Antibody variants against a YlxR family protein

The target is a YlxR family protein from Thermodesulfobacteriota: MRNPARSSREKQMVRTCVGCGGKFTKSELIRYVWCDSGPVPDPAQRALGRGAYCCKQKKCSDRFLKKRKIWRRVFRLSSDL

The starting antibody Fv, numbered sequentially along each chain: VH: EVQLVESGGGLIQPGGSLRLSCAASGLTFSSTFMHWVRQAPGKGLEWVSVLTIGGDTNYADSVKGRFTISRNNSKNTLYLQMNSLRAEDTAIYYCARQFFIALDSWGQGTLVTVSS VL: DIQMTQSPSSVSASVGDRVTITCRASQGTSALFAWYQQKPGKAPQLLIYAADNLQSGVPPRFSGSGSGTDFTLTITSLQPEDFASYYCQQGTYSLRITFGGGTKVEIK

Here is the predicted structure of the unmutated complex.
């Protein structure tokens, strides 16, 4: 007998990578939260605040970590950043 | 202008306990990940522990179960409680601020000597 | 569990020399890789984060490179203030950190 709760959890665990736009499960992604002056990894995926998700490829992480325009949109920061 | 100052080091016998403090200015602890890193005399750097803004912690295997990282945000102070100390824990202990994924601000360190 | 091999353990060099220091990590990512300088009796200072980004105030004679598991710190035209110990760092996304064994750069 299939477990319907497992199937629903798998769908709810999908997020979009802010680096490439691809869709992945949360276990395939790194969650970042805003901290002081930049994003930091949230390995437990439970830190307070708005999270951004990025896949583990260097290309995606570099794009995300180097572009302040992306941070402002993703973390909903004020325009004076 | 971030300043970190460690204190609480000293001479202690094996099996003893000691609490280190790290006082900070120029940063907001409630929005900052903090680390402890140690360096045995004449040796390299060894990571000890991290405390996240959400209160999550992680520890090096060599200290897990014996050391506890914590903070008091109103005093802007980070702590390292060290129990069941061993000779191998002898080191200069640094607190450091995480910046992105690296450690960009370090204190000057406090010496802990564990000796009979 | 990341194992780090940093080489060489020491190097003797003259002012003006090019110095190259390497680190090999058993696994890791350039996004979590960093280099530090430590002068005797002082705390470490961040030189390079995310493998190839210079920290503010670091002279341009320092550069980092590498990908995957192999990383290099290069000092072009060594200066008197560069005689120090250097450490690489690899982190994990669970925020665990491993340092390399260190490289002491000494006057020849």
């Amino acid at each position: 007998m299939r477990n319907p709760a497992r199937s629903s959890r798998e769908k709810q665990m999908v997020r979009t990578c802010v680096g490439c736009g691809g869709k992945f499960t949360k276990s395939e992604l790194i969650r970042y939260v805003w901290c002081d002056s930049g994003p930091v990894p949230d390995p437990a995926q439970r830190a307070l605040g708005r999270g951004a998700y990025c896949c583990k490829q260097k290309k995606c992480s570099d794009r995300f970590l180097k572009k302040r325009k992306i941070w402002r949109r993703v973390f909903r920061l004020s325009s004076d950043l | 202008e971030v300043q970190l100052v460690e204190s609480g080091g000293g001479l202690i016998q094996p099996g003893g306990s000691l609490r280190l403090s790290c006082a900070a200015s120029g940063l907001t602890f409630s929005s900052t990940f903090m680390h402890w890193v140690r360096q045995a005399p004449g040796k390299g750097l060894e990571w000890v522990s991290v405390l996240t803004i959400g209160g999550d912690t992680n520890y090096a295997d060599s200290v897990k179960g014996r050391f506890t990282i914590s903070r008091n945000n109103s005093k802007n102070t980070l702590y390292l409680q060290m129990n069941s100390l061993r000779a191998e824990d002898t080191a200069i202990y640094y607190c450091a601020r995480q910046f992105f994924i690296a450690l960009d601000s370090w204190g000057q360190g406090t010496l802990v000597t564990v000796s009979s | 569990d990341i194992q780090m091999t940093q080489s060489p353990s020491s190097v003797s060099a003259s002012v003006g020399d090019r110095v190259t220091i390497t680190c090999r990590a058993s696994q890791g990512t350039s996004a979590l890789f960093a280099w530090y300088q430590q002068k005797p009796g002082k705390a470490p200072q961040l030189l390079i984060y995310a493998a190839d980004n210079l920290q503010s105030g670091v002279p341009p004679r320092f550069s980092g490179s590498g990908s995957g598991t192999d990383f290099t710190l290069t000092i072009t035209s060594l200066q008197p203030e560069d005689f120090a110990s250097y450490y690489c760092q690899q982190g994990t996304y669970s925020l665990r950190i491993t340092f390399g064994g260190g490289t002491k750069v000494e006057i020849k």

All structures and effects described here are a model's predictions and have not been verified by experiment.

1. What do heavy-chain I53K and light-chain S94P do to the starting design? I53, in CDR-H2, rests against target C35, and S94, in CDR-L3, grazes target P43. Prediction: The variant ranks lower, so the starting design remains the current lead. The model cannot place the variant reliably. A charge at a nonpolar contact or a proline constraining the loop could be responsible.

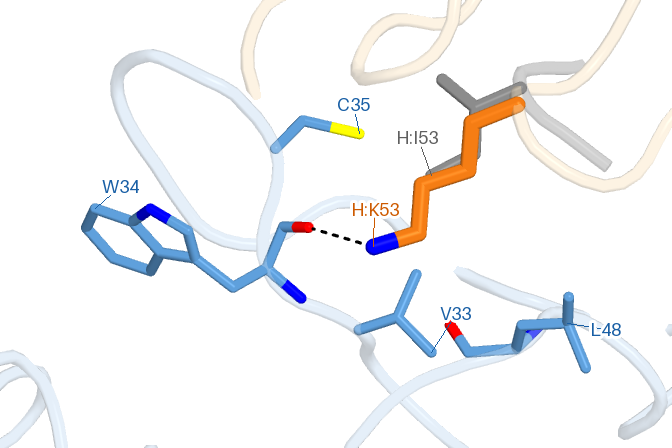
Heavy-chain I53K near target V33, W34, C35 and L48, with the old side chain gray, the new one orange and target residues blue. Each close-up shows one of several predicted models, with close polar atoms joined by dashes; the text counts only contacts that most of the models share.

2. How do heavy-chain F33Y and I101F fare? F33, in CDR-H1, packs against target C35 and V40, while I101, in CDR-H3, just reaches target P41. Prediction: The effect is positive, and this variant becomes the current lead. Y33 trades C35 for P41, keeps V40 and hydrogen-bonds to the P41 backbone. F101 lies against target Y32 and P41. The added hydroxyl and the broader ring may both help.

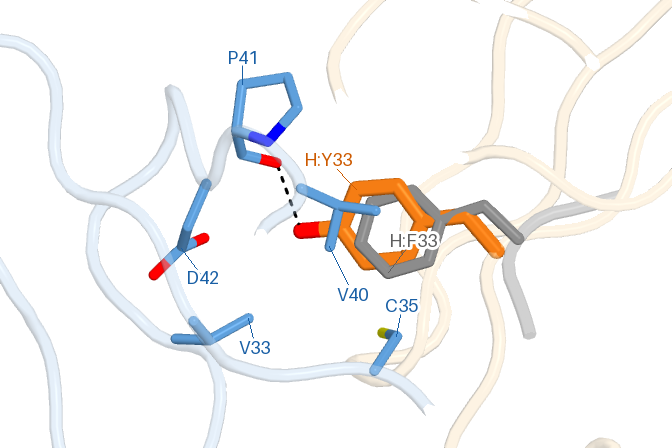
Heavy-chain F33Y beside target C35, V40 and P41.

3. What follows from heavy-chain T32D and F99Y? T32, in CDR-H1, lightly touches target C35 and D36, and F99, in CDR-H3, lies against target S37, G38 and W71. Prediction: The variant ranks far below the current lead and has no dependable pose. The new aspartate may repel D36, or the tyrosine hydroxyl may be hard to accommodate.

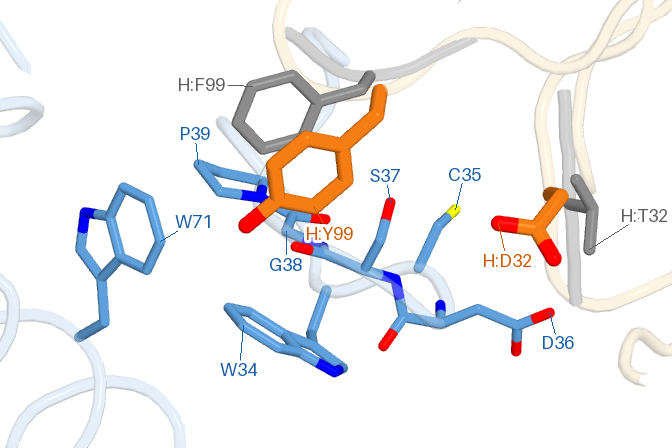
Heavy-chain F99Y and T32D, overlaid on the current lead's pose, near target C35, D36, S37, G38 and W71.

4. What about heavy-chain I53D with F99V? I53 contacts target C35, and the F99 ring meets target S37, G38 and W71. Prediction: By the score, this variant is far inferior. Its binding position is uncertain, but the likely costs are a charge in place of nonpolar packing and a valine too short to replace the ring.

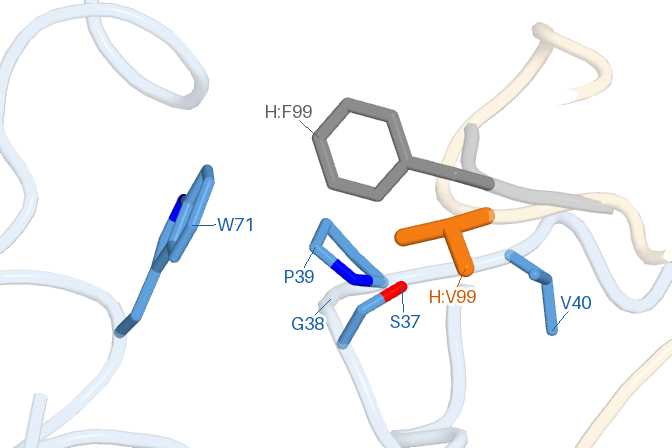
Heavy-chain F99V, overlaid on the current lead's pose, near target S37, G38 and W71.

5. What is the effect of heavy-chain Y33W and D104L? Y33 packs against target V40 and P41 and bonds to the P41 backbone. D104, in CDR-H3, hydrogen-bonds to target S37. Prediction: The effect is negative. W33 keeps the tyrosine's contacts and adds target V33 and D42, but L104 cannot make the S37 bond, and heavy-chain F99 loses target W71. These losses may outweigh the larger ring's reach.

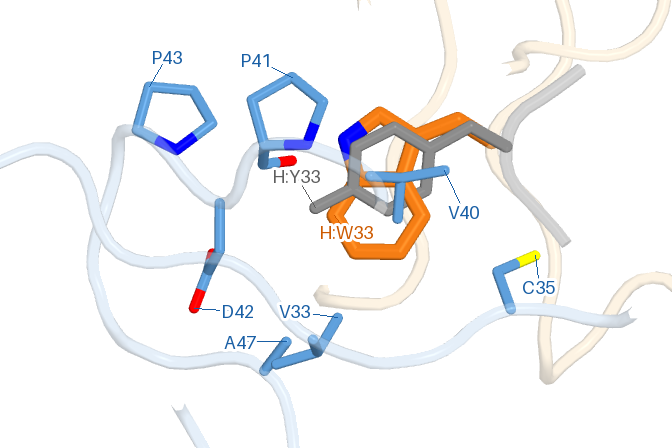
Heavy-chain Y33W among target V33, V40, P41 and D42.

6. How do heavy-chain Q98F and F100I, both in CDR-H3, compare with the current lead? Q98 rests on target V40. F100 packs against target Y32 and L65 and shares a backbone hydrogen bond with target P39. Prediction: The variant ranks lower. F98 covers V40 and P41, while I100 exchanges the old contacts for target W71. Heavy-chain F101 reaches L65, heavy-chain D56 nears the like-charged target D42, and the bond from heavy-chain D104 to target S37 disappears. The loop may be settling less favorably around the added ring.

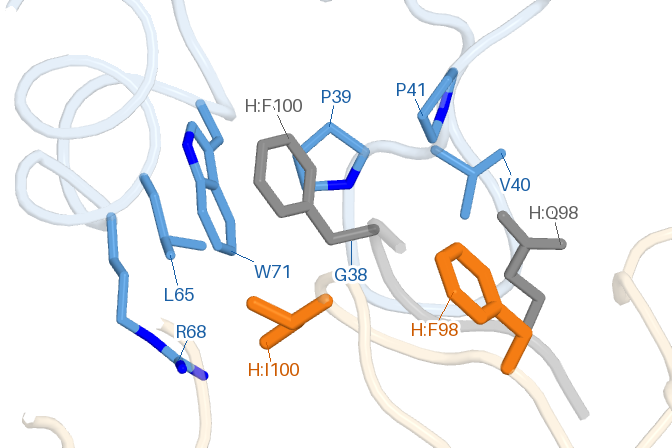
Heavy-chain F100I and Q98F near target P39, V40, P41, L65 and W71.

7. What happens with heavy-chain S31L and light-chain L95H? S31, in CDR-H1, brushes target C35 and D36, and L95, in CDR-L3, packs against target P41. Prediction: The result is inferior by the score. L31 only grazes C35, and H95 touches both P41 and target P43. The contacts offer no clear explanation, though leucine is a poor partner for an acid and histidine is rather polar for two prolines.

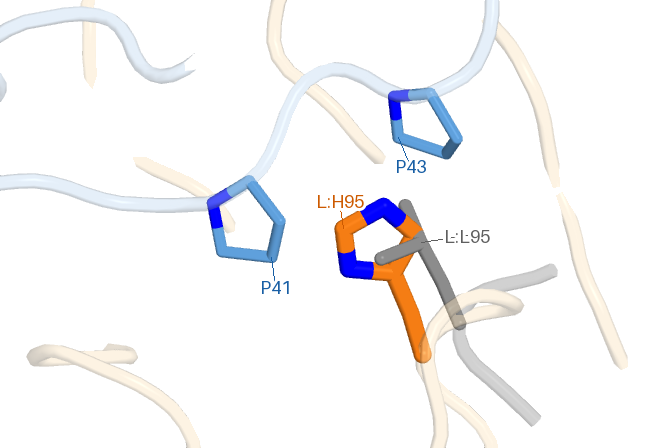
Light-chain L95H beside target P41 and P43.

8. Where do heavy-chain R97S and F101S leave the design? In CDR-H3, R97 is in light contact with target D36 and S37, and F101 lies against target Y32 and P41. Prediction: It ranks below the current lead. Neither serine keeps a steady hold on the target, and heavy-chain D104 loses its bond to S37. Removing both a ring's packing and a positive charge near D36 probably accounts for the drop.

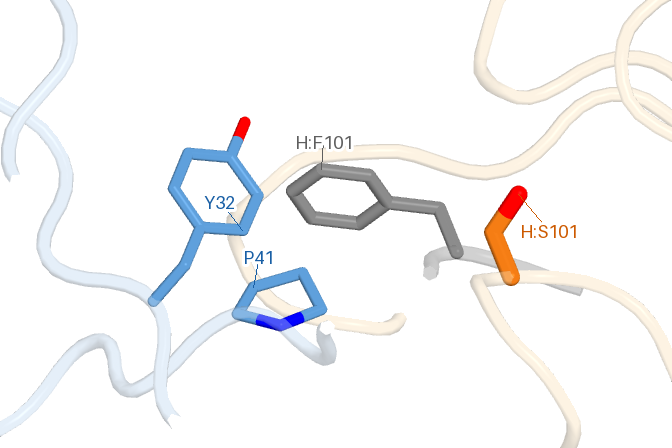
Heavy-chain F101S with target Y32 and P41.

9. What comes of heavy-chain T32P and F100L? T32 skims target C35 and D36, while F100 contacts target Y32 and L65 and bonds through its backbone to target P39. Prediction: The rank is about the same, so the edits are not kept. P32 touches as lightly as threonine. L100 retains the backbone bond and packs against P39, L65 and target W71, suggesting that this patch does not require a ring.

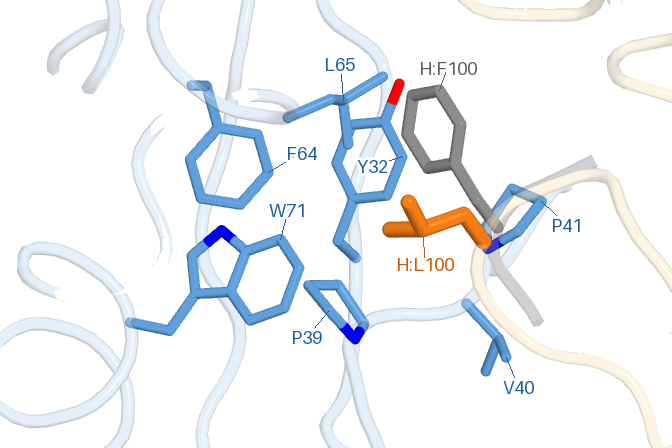
Heavy-chain F100L among target Y32, P39, L65 and W71.

10. And if heavy-chain F100L is paired with light-chain Y93W? F100 meets target Y32, L65 and the P39 backbone. Y93, in CDR-L3, lies against target I30 and K56. Prediction: The effect is roughly neutral, and the current lead stands. L100 repeats its contacts from variant 9, and W93 keeps the tyrosine's partners. Light-chain A50 gains target K66, but heavy-chain D56 approaches target D42 and heavy-chain D104 loses its bond to target S37. These shifts may cancel.

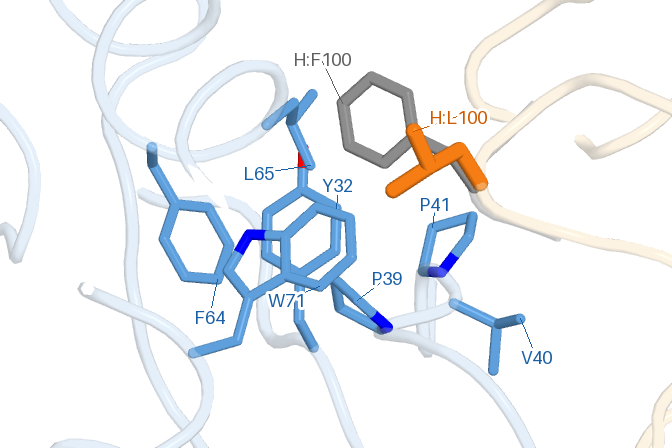
Heavy-chain F100L with target Y32, P39, L65 and W71.

11. How does the design respond to heavy-chain S31T and F100Y? S31 grazes target C35 and D36, and F100 rests on target Y32 and L65, with its backbone bonded to target P39. Prediction: The variant is level with the current lead and is set aside. T31 hydrogen-bonds to D36, and Y100 reproduces the phenylalanine's contacts. The new bond may gain little because it replaces bonds to water.

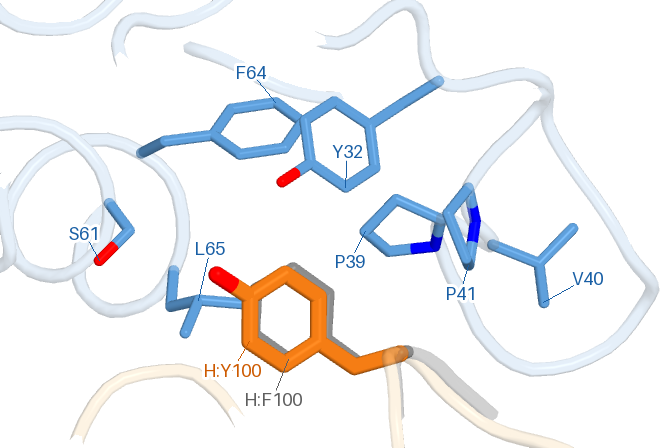
Heavy-chain F100Y near target Y32, P39 and L65.

12. What do heavy-chain T32I and light-chain L95F bring? T32 sits at the edge of target C35 and D36, and L95 rests on target P41. Prediction: The pair has a negative effect. I32 packs against C35, F95 spans P41 and target P43, and heavy-chain I53 gains target A47. However, heavy-chain Y33, F99 and D104 lose their P41 packing, W71 packing and S37 bond to the target, respectively. The bulkier side chains may displace existing contacts.

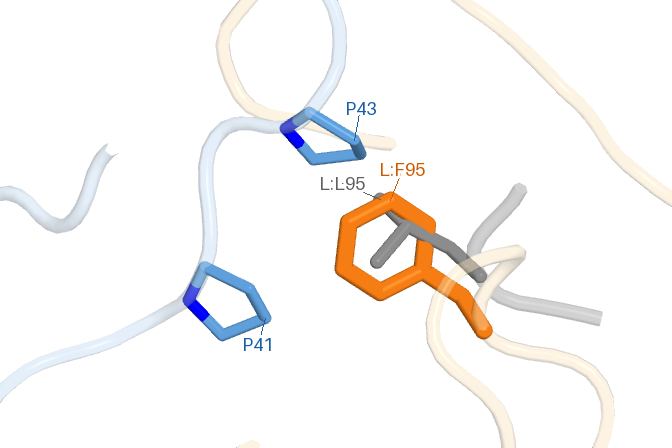
Light-chain L95F next to target P41 and P43.

13. How do heavy-chain L27S and light-chain S30T rank? L27, in CDR-H1, just reaches target D36, and S30, in CDR-L1, lies against target K58. Prediction: The rank hardly moves, and neither edit is carried forward. S27 hydrogen-bonds to D36, heavy-chain T32 now packs against that aspartate, and T30 stays on K58. Again, a neutral hydrogen bond to D36 seems to add little.

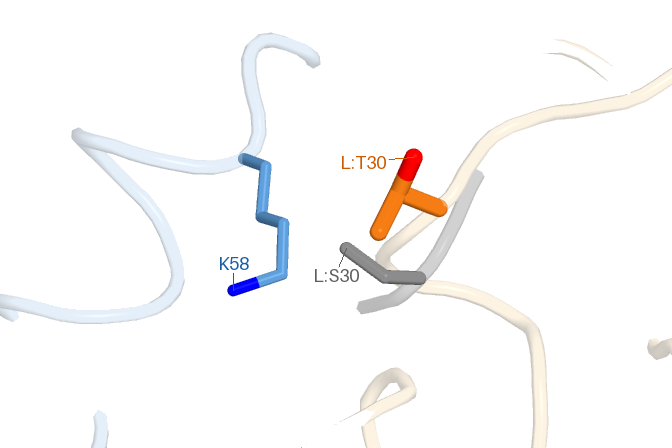
Light-chain S30T beside target K58.

14. What results from heavy-chain L27K with F100Y? L27 brushes target D36, while F100 touches target Y32 and L65 and bonds to the target P39 backbone. Prediction: By the score, it is about equal to the current lead, which stays. Y100 preserves the ring's contacts, and K27 only grazes D36. Without a salt bridge, the added charge probably has little influence.

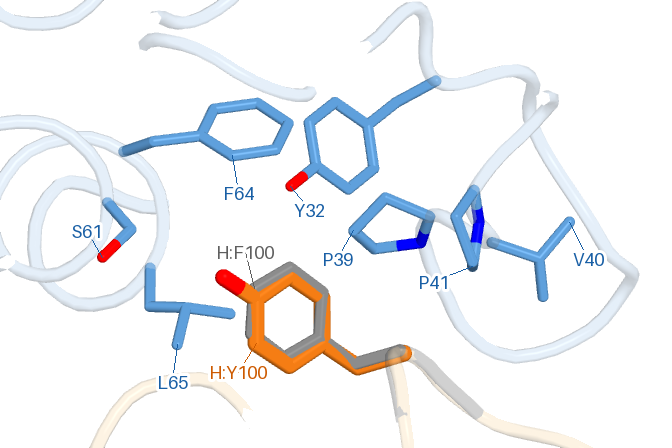
Heavy-chain F100Y alongside target Y32, P39 and L65.

15. What changes with heavy-chain F100I and light-chain Y93F? F100 engages target Y32, L65 and the P39 backbone, and Y93 covers target I30 and K56. Prediction: There is no appreciable effect, so the current lead is retained. I100 keeps the backbone bond and packs against P39, L65 and target W71. F93 holds both partners, so the hydroxyl appears dispensable. Isoleucine's tolerance here points toward Q98F, or the combination, as the problem in variant 6.

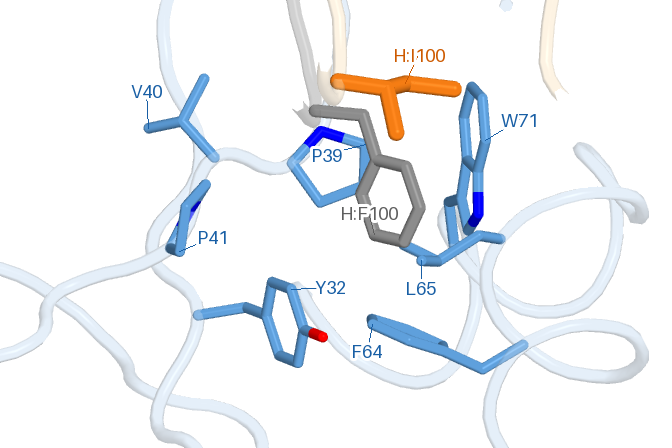
Heavy-chain F100I among target Y32, P39, L65 and W71.

16. How do heavy-chain T32R and F100M perform? T32 makes light contact with target C35 and D36. F100 packs against target Y32 and L65 and has its backbone bond to target P39. Prediction: The variant is superior by the score and becomes the current lead. R32 packs against C35 and D36 and forms a salt bridge with D36. M100 lies against L65 and target W71 without the P39 bond, and heavy-chain F101 and light-chain A31 also reach L65. Meanwhile, heavy-chain F99 loses target G38 and W71, heavy-chain D104 loses its bond to target S37, and heavy-chain D56 nears target D42. The salt bridge is a plausible source of the gain, though methionine's flexible fit may share the credit.

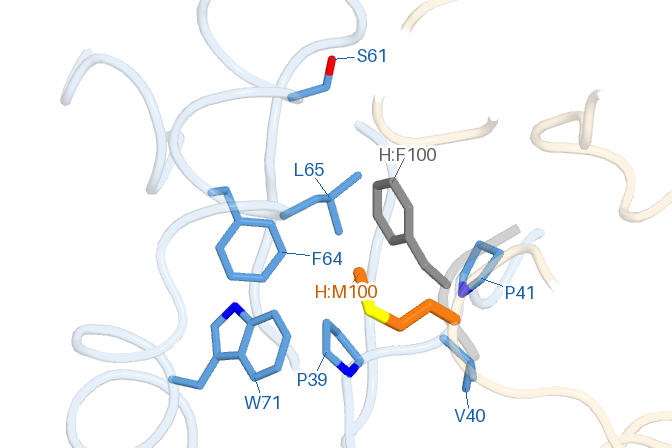
Heavy-chain F100M near target P39, L65 and W71.

17. What is the effect of light-chain T29V and Y93W? T29, in CDR-L1, rests against target K58, and Y93 against target I30 and K56. Prediction: The variant ranks higher and takes over as the current lead. Both new residues keep the old partners. The light-chain G28 backbone and S30 gain hydrogen bonds to K58, and the S30 backbone bonds to target D62, while heavy-chain R32 loses target C35. CDR-L1 seems to sit better against this helix. Valine may be responsible, since Y93W brought no net gain in variant 10, but the background differs and neither edit is tested alone.

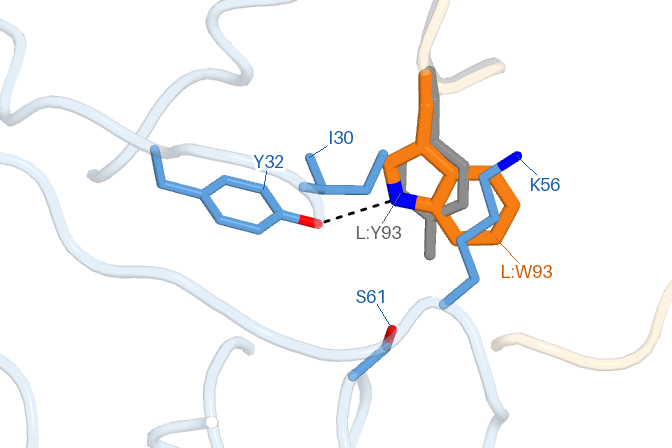
Light-chain Y93W near target I30, Y32 and K56.

The best design overall is variant 17, carrying heavy-chain T32R, F33Y, F100M and I101F and light-chain T29V and Y93W. It ranks far above the start, and its predicted interface is moderately confident.

Its sequence is: VH: EVQLVESGGGLIQPGGSLRLSCAASGLTFSSRYMHWVRQAPGKGLEWVSVLTIGGDTNYADSVKGRFTISRNNSKNTLYLQMNSLRAEDTAIYYCARQFMFALDSWGQGTLVTVSS VL: DIQMTQSPSSVSASVGDRVTITCRASQGVSALFAWYQQKPGKAPQLLIYAADNLQSGVPPRFSGSGSGTDFTLTITSLQPEDFASYYCQQGTWSLRITFGGGTKVEIK

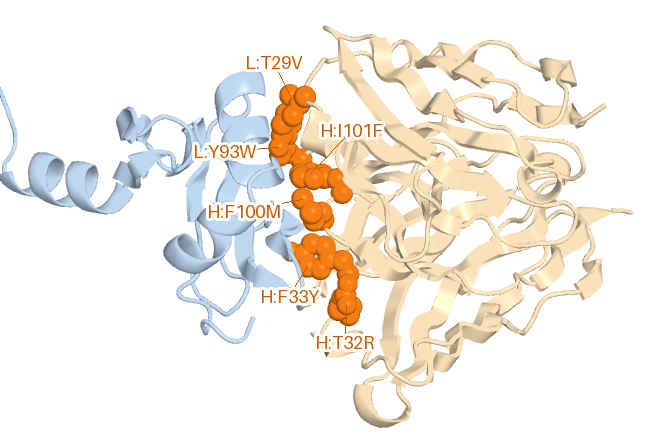
The final complex, with the target pale blue, the antibody pale orange and side chains that differ from the start shown as orange spheres.

What does this target want from a binder? In the heavy chain, the predictions favor aromatic residues around target Y32, V40 and P41: tyrosine at 33, which also bonds to the P41 backbone, and phenylalanine at 101. They favor arginine at 32 to pair with target D36. Position 100 accepts several sizeable hydrophobic side chains near target L65, with methionine in the best design.

In the light chain, the favored arrangement has valine at 29 against target K58, with G28, S30 and A31 supplying hydrogen bonds to target K58 and D62. Light-chain D52 pairs with target K66, and light-chain Y49 bonds to target R68. An aromatic ring at 93 covers target I30 and K56, and leucine at 95 covers target P41 and P43.

The predictions argue against an acid at heavy-chain 32, a charge at heavy-chain 53, replacing heavy-chain F99, shrinking heavy-chain R97 and F101, and rings at heavy-chain 98 or light-chain 95. Each warning comes from paired edits, so the blame is uncertain. Extra contacts alone do not ensure a higher rank, especially when existing ones are lost.